# Fitting a two-helix minibinder to glutaredoxin 2

The surface this binder covers on glutaredoxin 2, from the Terrabacteria group, has three parts. A cysteine, a histidine and a leucine form a central patch. To one side lies a tyrosine between two glutamates, and to the other a loop bearing proline and arginine.

The target sequence: MRLILYSKPGCHLCEGLQEKLEKIQNLSFELEIRDITTRDDWFSAYEYEVPVLYLSNHRGAEDTEEKPLPRPSPRASVQQLEQMLRKYLAN

The 68-residue starting binder: GLLEAIRRIIELLIKLIRRIIDMYNYIYEEDDSPEERERRRRLVREELRRLIRRMIEKIIRIIREALQ

Modelled complex:
């Protein structure tokens, strides 16, 4: 299982979410950080949306199916974020 | 066309409003000291200023392209 975070340098909302995701201990997932400034198509899509989360069920494949996840509140705790992710993993 | 440019600008403004709401919620994360809230306020203010500048520049480009 892979969790994709679209992010940008200087995005404090992004940094806060990443820190919380890195603290999750009771789920096993790979966290992939995508810096939108490194690709024009990511920048165009996400420059005003970051942070954006996707869930991927494939490792490293170009045809990886990506599902958007709800935008978590910046006030969400690590535990609340973990509970949200569990719901999407169970599907 | 001009209608398409107006639609794009409205979409950008909606995104800005949503982001401002998220930044407000970031400042008031639970269990924060007054000092930590002030730090977050300063960071968010700097980030918001940069975002608004970039959005204004984009709006100007959208208008210029529509008037060609």
């Amino acid at each position: 299982m892979r969790l994709i975070l679209y992010s940008k340098p200087g995005c404090h909302l992004c940094e806060g979410l990443q820190e919380k995701l890195e603290k999750i201990q009771n789920l096993s997932f790979e966290l992939e950080i995508r810096d939108i400034t490194t690709r024009d198509d990511w920048f165009s899509a996400y420059e005003y949306e970051v942070p954006v989360l996707y869930l991927s069920n494939h490792r490293g494949a170009e045809d990886t199916e990506e599902k958007p996840l709800p935008r978590p509140s910046p006030r969400a705790s690590v535990q609340q974020l973990e509970q949200m992710l569990r719901k999407y993993l169970a599907n | 066309g001009l209608l398409e440019a107006i639609r794009r600008i409205i979409e950008l403004l909606i995104k800005l409003i949503r982001r401002i709401i998220d930044m407000y919620n970031y400042i008031y994360e639970e269990d924060d000291s007054p000092e930590e809230r002030e730090r977050r306020r300063r960071l968010v203010r700097e980030e918001l200023r940069r975002l608004i500048r970039r959005m204004i520049e984009k709006i100007i480009r959208i208008i210029r392209e529509a008037l060609q």

The binder's first helix runs from target Tyr48 and Glu49, past Leu13, to Pro74 and Arg75. Its second helix returns over target Cys11 and His12 to Tyr48. Every structure and binding outcome here comes from prediction rather than measurement. Each step edits the running best, initially the starting design.

## 1. Positions 19 and 54

With arginine 19 to phenylalanine and arginine 54 to leucine, how does the binder compare with the start? It is predicted to bind worse.

Binder Arg19 originally rests against target Val50 and hydrogen-bonds to its backbone, while binder Arg54 only grazes target Tyr48. A phenylalanine side chain cannot make that bond, but the variant has no reliable pose, so the cause stays uncertain.

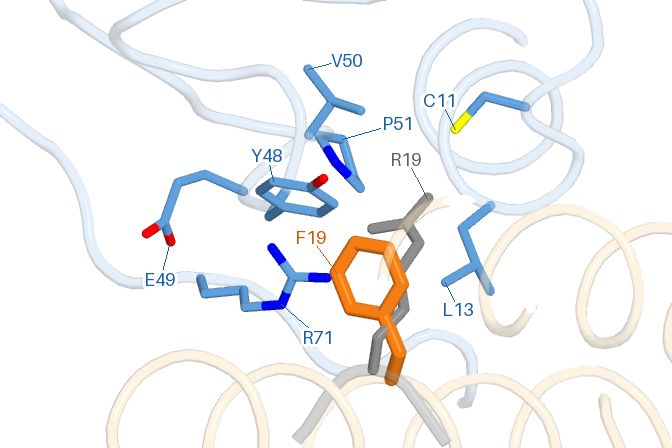
Arginine 19 to phenylalanine, with the old side chain gray, the new one orange, and target residues including Val50 and Arg71 blue. These views use one predicted model apiece and draw its polar contacts as dashes; a bond that most other predictions lack is treated as absent in the text.

## 2. Positions 19 and 47

Is binding lost with arginine 19 to phenylalanine and glutamate 47 to histidine? Yes, predicted binding falls sharply.

In the starting design, binder Glu47 lies against target Cys11 and His12 and hydrogen-bonds to the His12 backbone. Disturbing two backbone anchors together may be costly, though again there is no trustworthy pose to inspect.

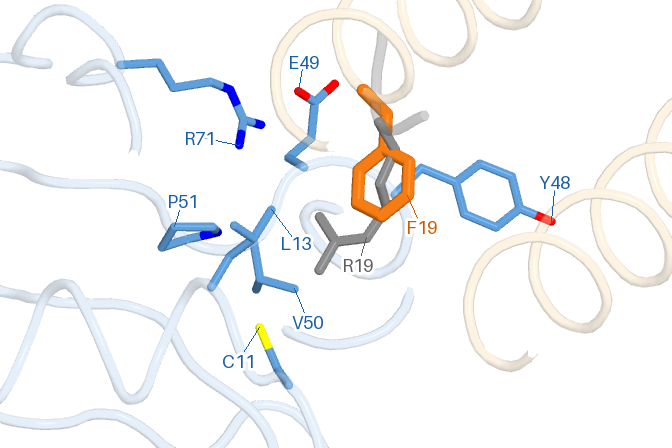
Arginine 19 to phenylalanine, beside target Leu13, Val50 and Arg71.

## 3. Positions 23 and 60

Is binding enhanced by methionine 23 to phenylalanine and isoleucine 60 to arginine? Yes, the prediction improves, and both edits carry forward.

Where binder Met23 only brushes target Leu13, Phe23 packs against it. Binder position 60 makes no lasting contact either way, and binder Arg18 loses its salt bridge to target Glu49. A ring covering the hydrophobic leucine is the likelier explanation, although neither edit is tested alone.

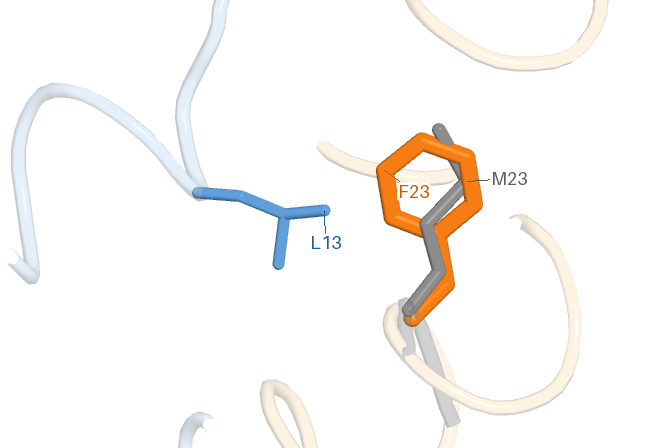
Methionine 23 to phenylalanine, beside target Leu13.

## 4. Positions 22 and 26

After aspartate 22 to glutamate and tyrosine 26 to tryptophan, how does the binder compare with the running best? It is predicted to bind far better, and becomes the new running best.

Binder Glu22 keeps the aspartate's contact with target Leu13 and salt bridge to Arg71. Binder Trp26 still covers target His12 and Leu13. Both larger side chains now also reach target Pro74, whose ring offers nonpolar surface, and binder Arg18 regains its salt bridge. The extra reach plausibly helps, but either edit could be responsible.

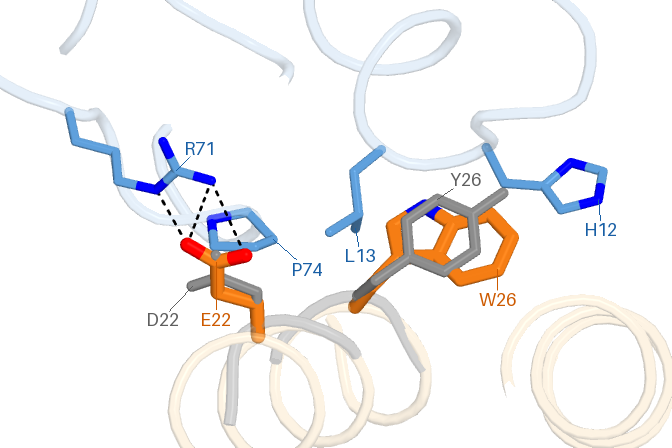
Aspartate 22 to glutamate and tyrosine 26 to tryptophan, with target His12, Leu13, Arg71 and Pro74.

## 5. Positions 15 and 50

Is binding lost with lysine 15 to threonine and arginine 50 to serine? Yes, modelled binding declines.

Binder Lys15 touches target Tyr48 and forms a salt bridge with Glu49. The short, neutral threonine keeps only the tyrosine contact, and binder Arg19 and Glu22 slip off target Leu13. Since binder Arg50 has only a glancing contact with target Gly10 to lose, the missing charge pair is the stronger suspect.

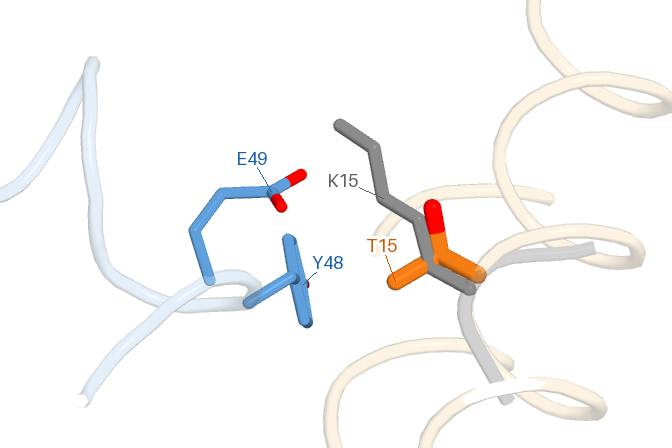
Lysine 15 to threonine, beside target Tyr48 and Glu49.

## 6. Positions 19 and 43

Do arginine 19 to glutamine and leucine 43 to tryptophan enhance binding? No, it is predicted to be greatly diminished.

Binder Gln19 keeps the bond to target Val50 but leaves Leu13, as does binder Glu22. Binder Trp43 meets target His12 as the leucine does, yet binder Glu47 loses both its packing and its backbone bond there. The bulky indole may be crowding out its neighbour.

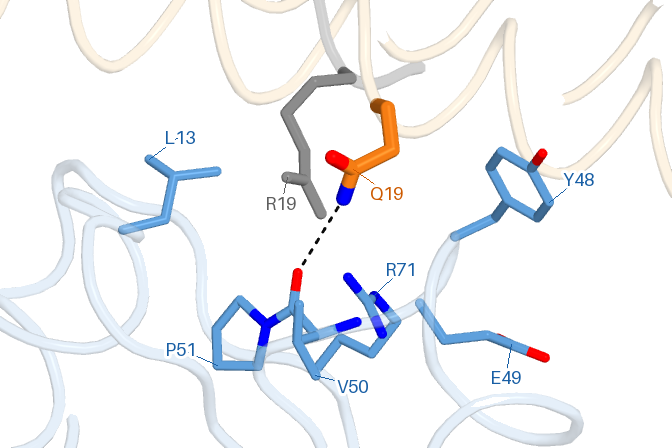
Arginine 19 to glutamine, with target Leu13, Val50 and Arg71.

## 7. Positions 19 and 55

How does the binder fare with arginine 19 to tryptophan and methionine 55 to tyrosine? It is expected to bind worse than the running best.

Binder Trp19 lies across target Tyr48, Glu49 and Val50, giving up the backbone bond and the Leu13 contact. Binder Tyr55 keeps methionine's contact with target Tyr48, but binder Leu51 loses its own. The added aromatic surface apparently fails to repay those losses.

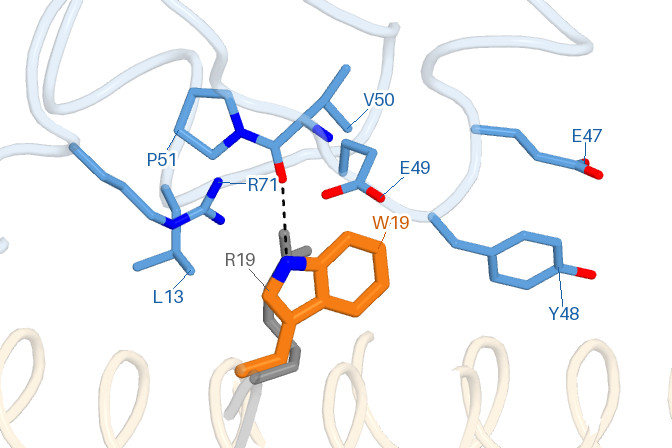
Arginine 19 to tryptophan, with target Tyr48, Glu49 and Val50.

## 8. Positions 25 and 43

Does binding suffer with asparagine 25 to glutamine and leucine 43 to tyrosine? Yes, computed binding drops.

Binder Gln25 stays against target Pro74 and Arg75, now bonding to Arg75 through its backbone. Binder Tyr43 adds a hydrogen bond to the target Gly10 backbone. However, binder Glu47 again lets go of target His12, and binder Glu22 of target Leu13. The echo of step 6 suggests that large rings fit poorly at position 43.

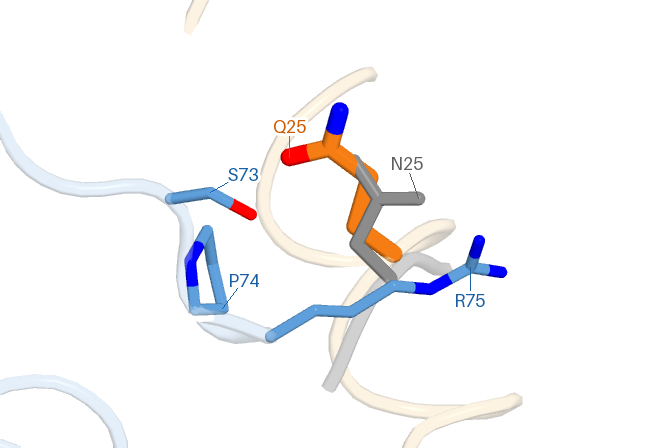
Asparagine 25 to glutamine, beside target Ser73, Pro74 and Arg75.

## 9. Positions 26 and 47

Is binding strengthened by tryptophan 26 to methionine and glutamate 47 to threonine? No, it is predicted to be far weaker.

Binder Trp26 and Glu47 both contact target His12 in the running best. Smaller replacements may leave that patch poorly held, but the variant cannot be placed with confidence.

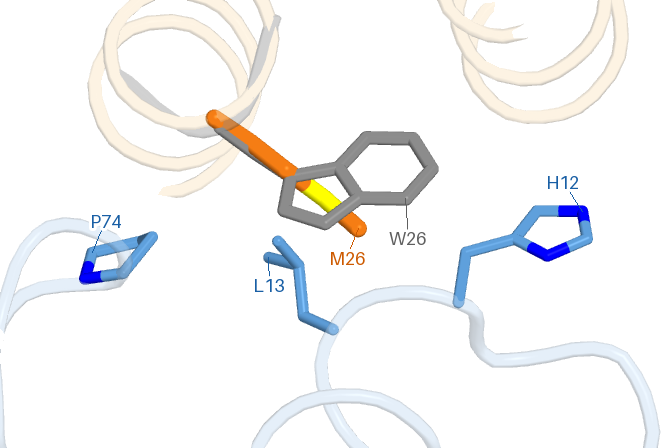
Tryptophan 26 to methionine, overlaid on the earlier design's pose, with target His12, Leu13 and Pro74.

## 10. Positions 18 and 51

Following arginine 18 to tyrosine and leucine 51 to phenylalanine, how does the binder compare? It is predicted to bind comparably, so the running best stays.

Binder Tyr18 gives up the salt bridge to target Glu49, but also removes a positive charge near target Arg71, and these effects may cancel. Binder Phe51 takes over leucine's contact with target Tyr48, while binder Arg54 picks up target Phe43 and Glu47.

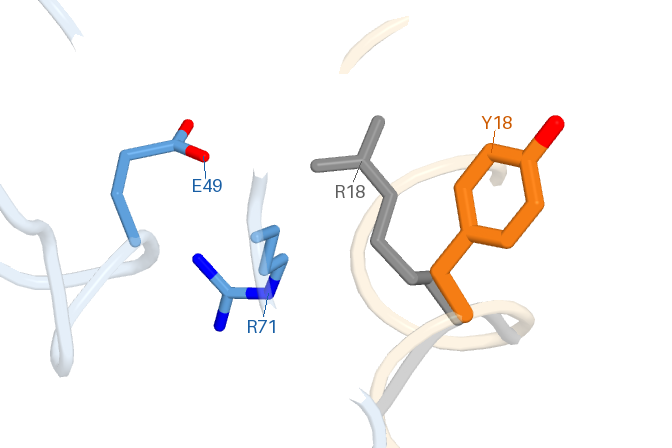
Arginine 18 to tyrosine, with target Glu49 and Arg71.

## 11. Positions 32 and 58

Is binding lost with aspartate 32 to asparagine and lysine 58 to histidine? No, the prediction shows a gain, and both edits are kept.

In the running best, binder Lys58 hardly reaches target Glu47 and Tyr48. Histidine both packs against that tyrosine and hydrogen-bonds to it, as suits two polar rings. Binder Arg54 also gains contact with target Tyr48 and a salt bridge to target Glu47. Binder position 32, in the loop, has no stable contact, so His58 seems the likelier contributor.

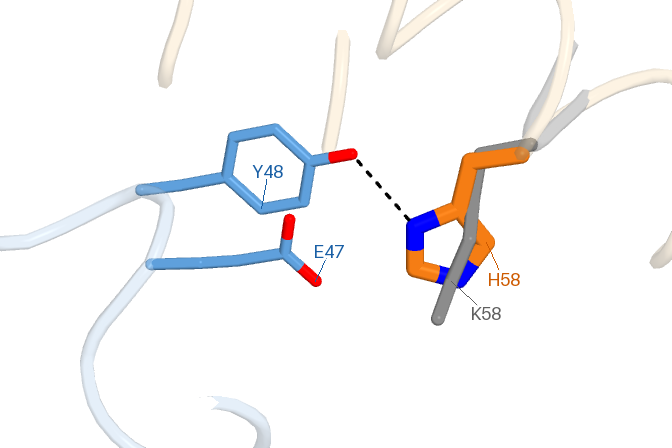
Lysine 58 to histidine, beside target Glu47 and Tyr48.

## 12. Positions 28 and 50

Do tyrosine 28 to methionine and arginine 50 to histidine improve binding? No, predicted binding is essentially unaltered, and neither is kept.

Binder position 28 loses its backbone hydrogen bond to target Arg75, and position 50 its faint touch on target Gly10. Binder Arg54 and His58 also stop packing against target Tyr48. The contacts do not explain why this costs so little.

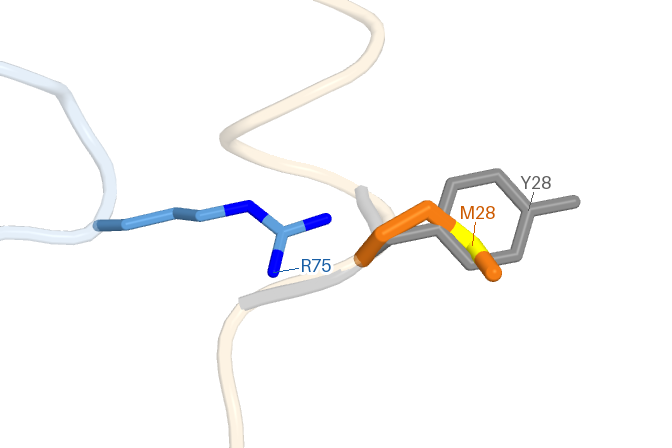
Tyrosine 28 to methionine, beside target Arg75.

## 13. Positions 23 and 54

Where do phenylalanine 23 to valine and arginine 54 to isoleucine leave the binder? It is predicted to bind far worse than the running best.

Binder Val23 still touches target Leu13, and binder Ile54 still touches target Tyr48. But the salt bridge to target Glu47 disappears, and the binder's own Glu47 comes off target Cys11. Thinner coverage of the leucine, the lost charge, or both could be responsible.

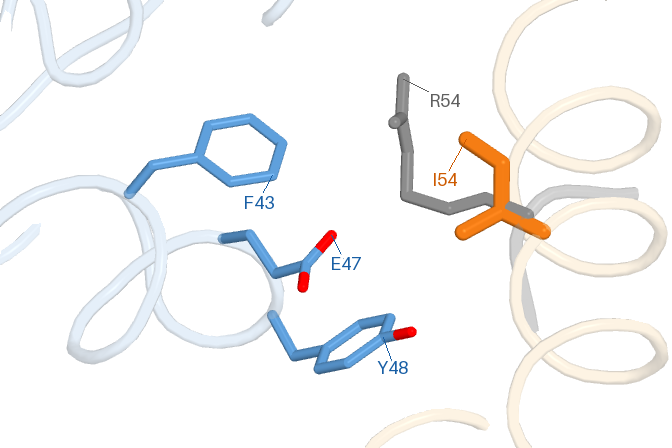
Arginine 54 to isoleucine, with target Phe43, Glu47 and Tyr48.

## 14. Positions 19 and 47

Is binding lost with arginine 19 to proline and glutamate 47 to phenylalanine? Yes, modelled binding declines steeply.

Neither new side chain can hydrogen-bond to the target backbone at Val50 or His12 as the originals do, and proline tends to break a helix. With no dependable pose, these remain chemical inferences.

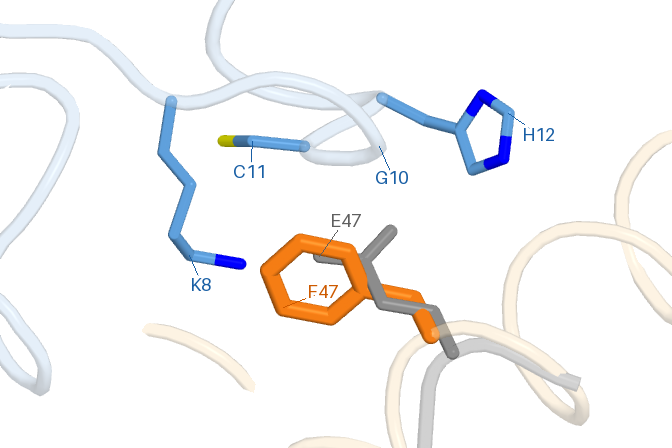
Glutamate 47 to phenylalanine, overlaid on the earlier design's pose, with target Gly10, Cys11 and His12.

## 15. Positions 19 and 26

Is binding enhanced by arginine 19 to glutamine and tryptophan 26 to tyrosine? No, the prediction is about the same, and the running best stands.

Binder Gln19 keeps the target Val50 bond, shedding both the Leu13 contact and the repulsion from Arg71. Binder Tyr26 holds target His12 and Leu13 but misses Pro74. This tolerance points toward binder Trp43 as the problem in step 6, and hints that Glu22 matters in step 4.

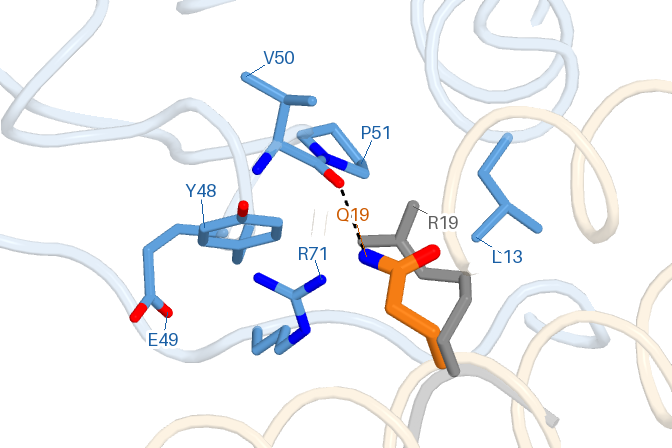
Arginine 19 to glutamine, beside target Leu13, Val50 and Arg71.

## 16. Positions 12 and 25

With leucine 12 to isoleucine and asparagine 25 to tyrosine, how does binding compare? It is predicted to be similar, and the edits are not kept.

Binder Ile12 draws back from target Tyr48. Binder Tyr25 stays against target Pro74 and Arg75, although binder positions 25 and 28 both lose their hydrogen bonds to that arginine. Those bonds appear dispensable, perhaps because water can replace them.

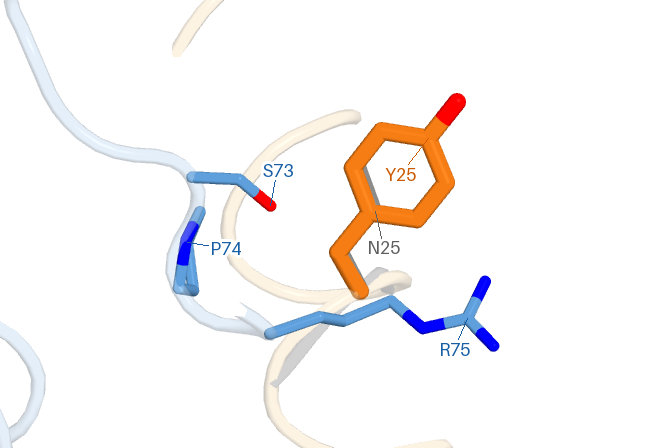
Asparagine 25 to tyrosine, with target Ser73, Pro74 and Arg75.

## 17. Positions 18 and 29

Does binding weaken with arginine 18 to leucine and glutamate 29 to aspartate? No, predicted binding is preserved, and the running best is unchanged.

Binder Leu18 gives up bonds to target Tyr48 and Glu49 along with the repulsion from Arg71, much as in step 10. Binder Asp29 trades a salt bridge with target Lys20 for contact with Arg75. Neither original salt bridge looks essential.

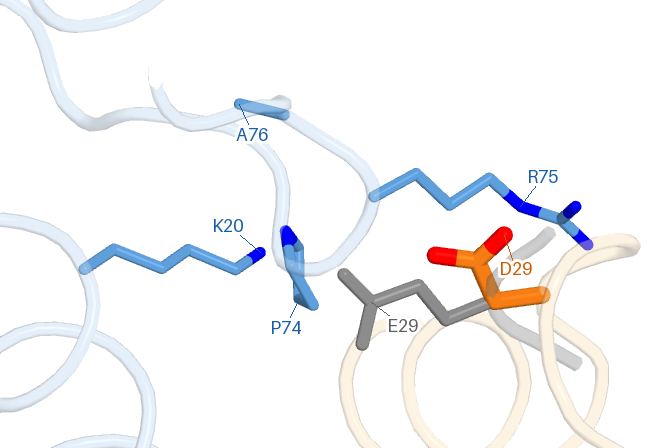
Glutamate 29 to aspartate, with target Lys20 and Arg75.

## What this target wants

The overall best design comes from step 11 and is predicted to bind far better than the start, with a confidently modelled interface. It carries the edits from steps 3, 4 and 11, giving Glu22, Phe23, Trp26, Asn32, His58 and Arg60.

Its sequence: GLLEAIRRIIELLIKLIRRIIEFYNWIYEEDNSPEERERRRRLVREELRRLIRRMIEHIRRIIREALQ

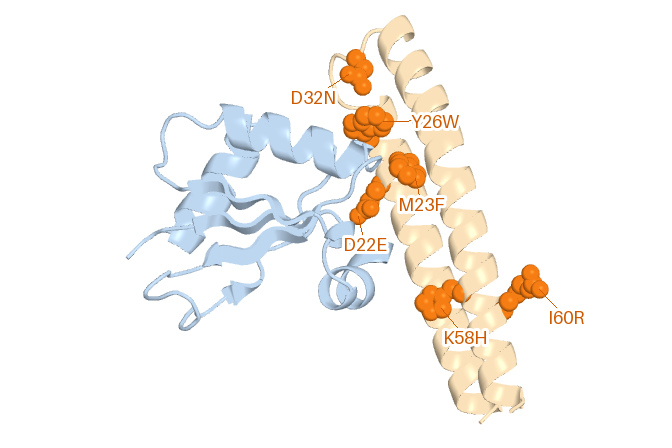
The final complex, with the target pale blue, the binder pale orange, and side chains that differ from the start as orange spheres.

Because edits come in pairs, preferences at single positions are inferences. At the centre, the predictions favor aromatic cover for target His12 and Leu13: phenylalanine at binder position 23 and tryptophan, or perhaps tyrosine, at 26. A glutamate at 22 reaches both target Arg71 and Pro74.

They also favor two hydrogen bonds to the target backbone, from binder Glu47 and from arginine or glutamine at 19. Around target Tyr48, they favor nonpolar packing from binder positions 51 and 55 and histidine at 58, with binder Lys15 and Arg54 pairing with the flanking glutamates.

Binder positions 12, 18, 28 and 29 look more forgiving. The things to avoid are large rings at 43, aromatics or proline at 19, replacing binder Glu47, and shrinking Phe23 while removing the charge at 54.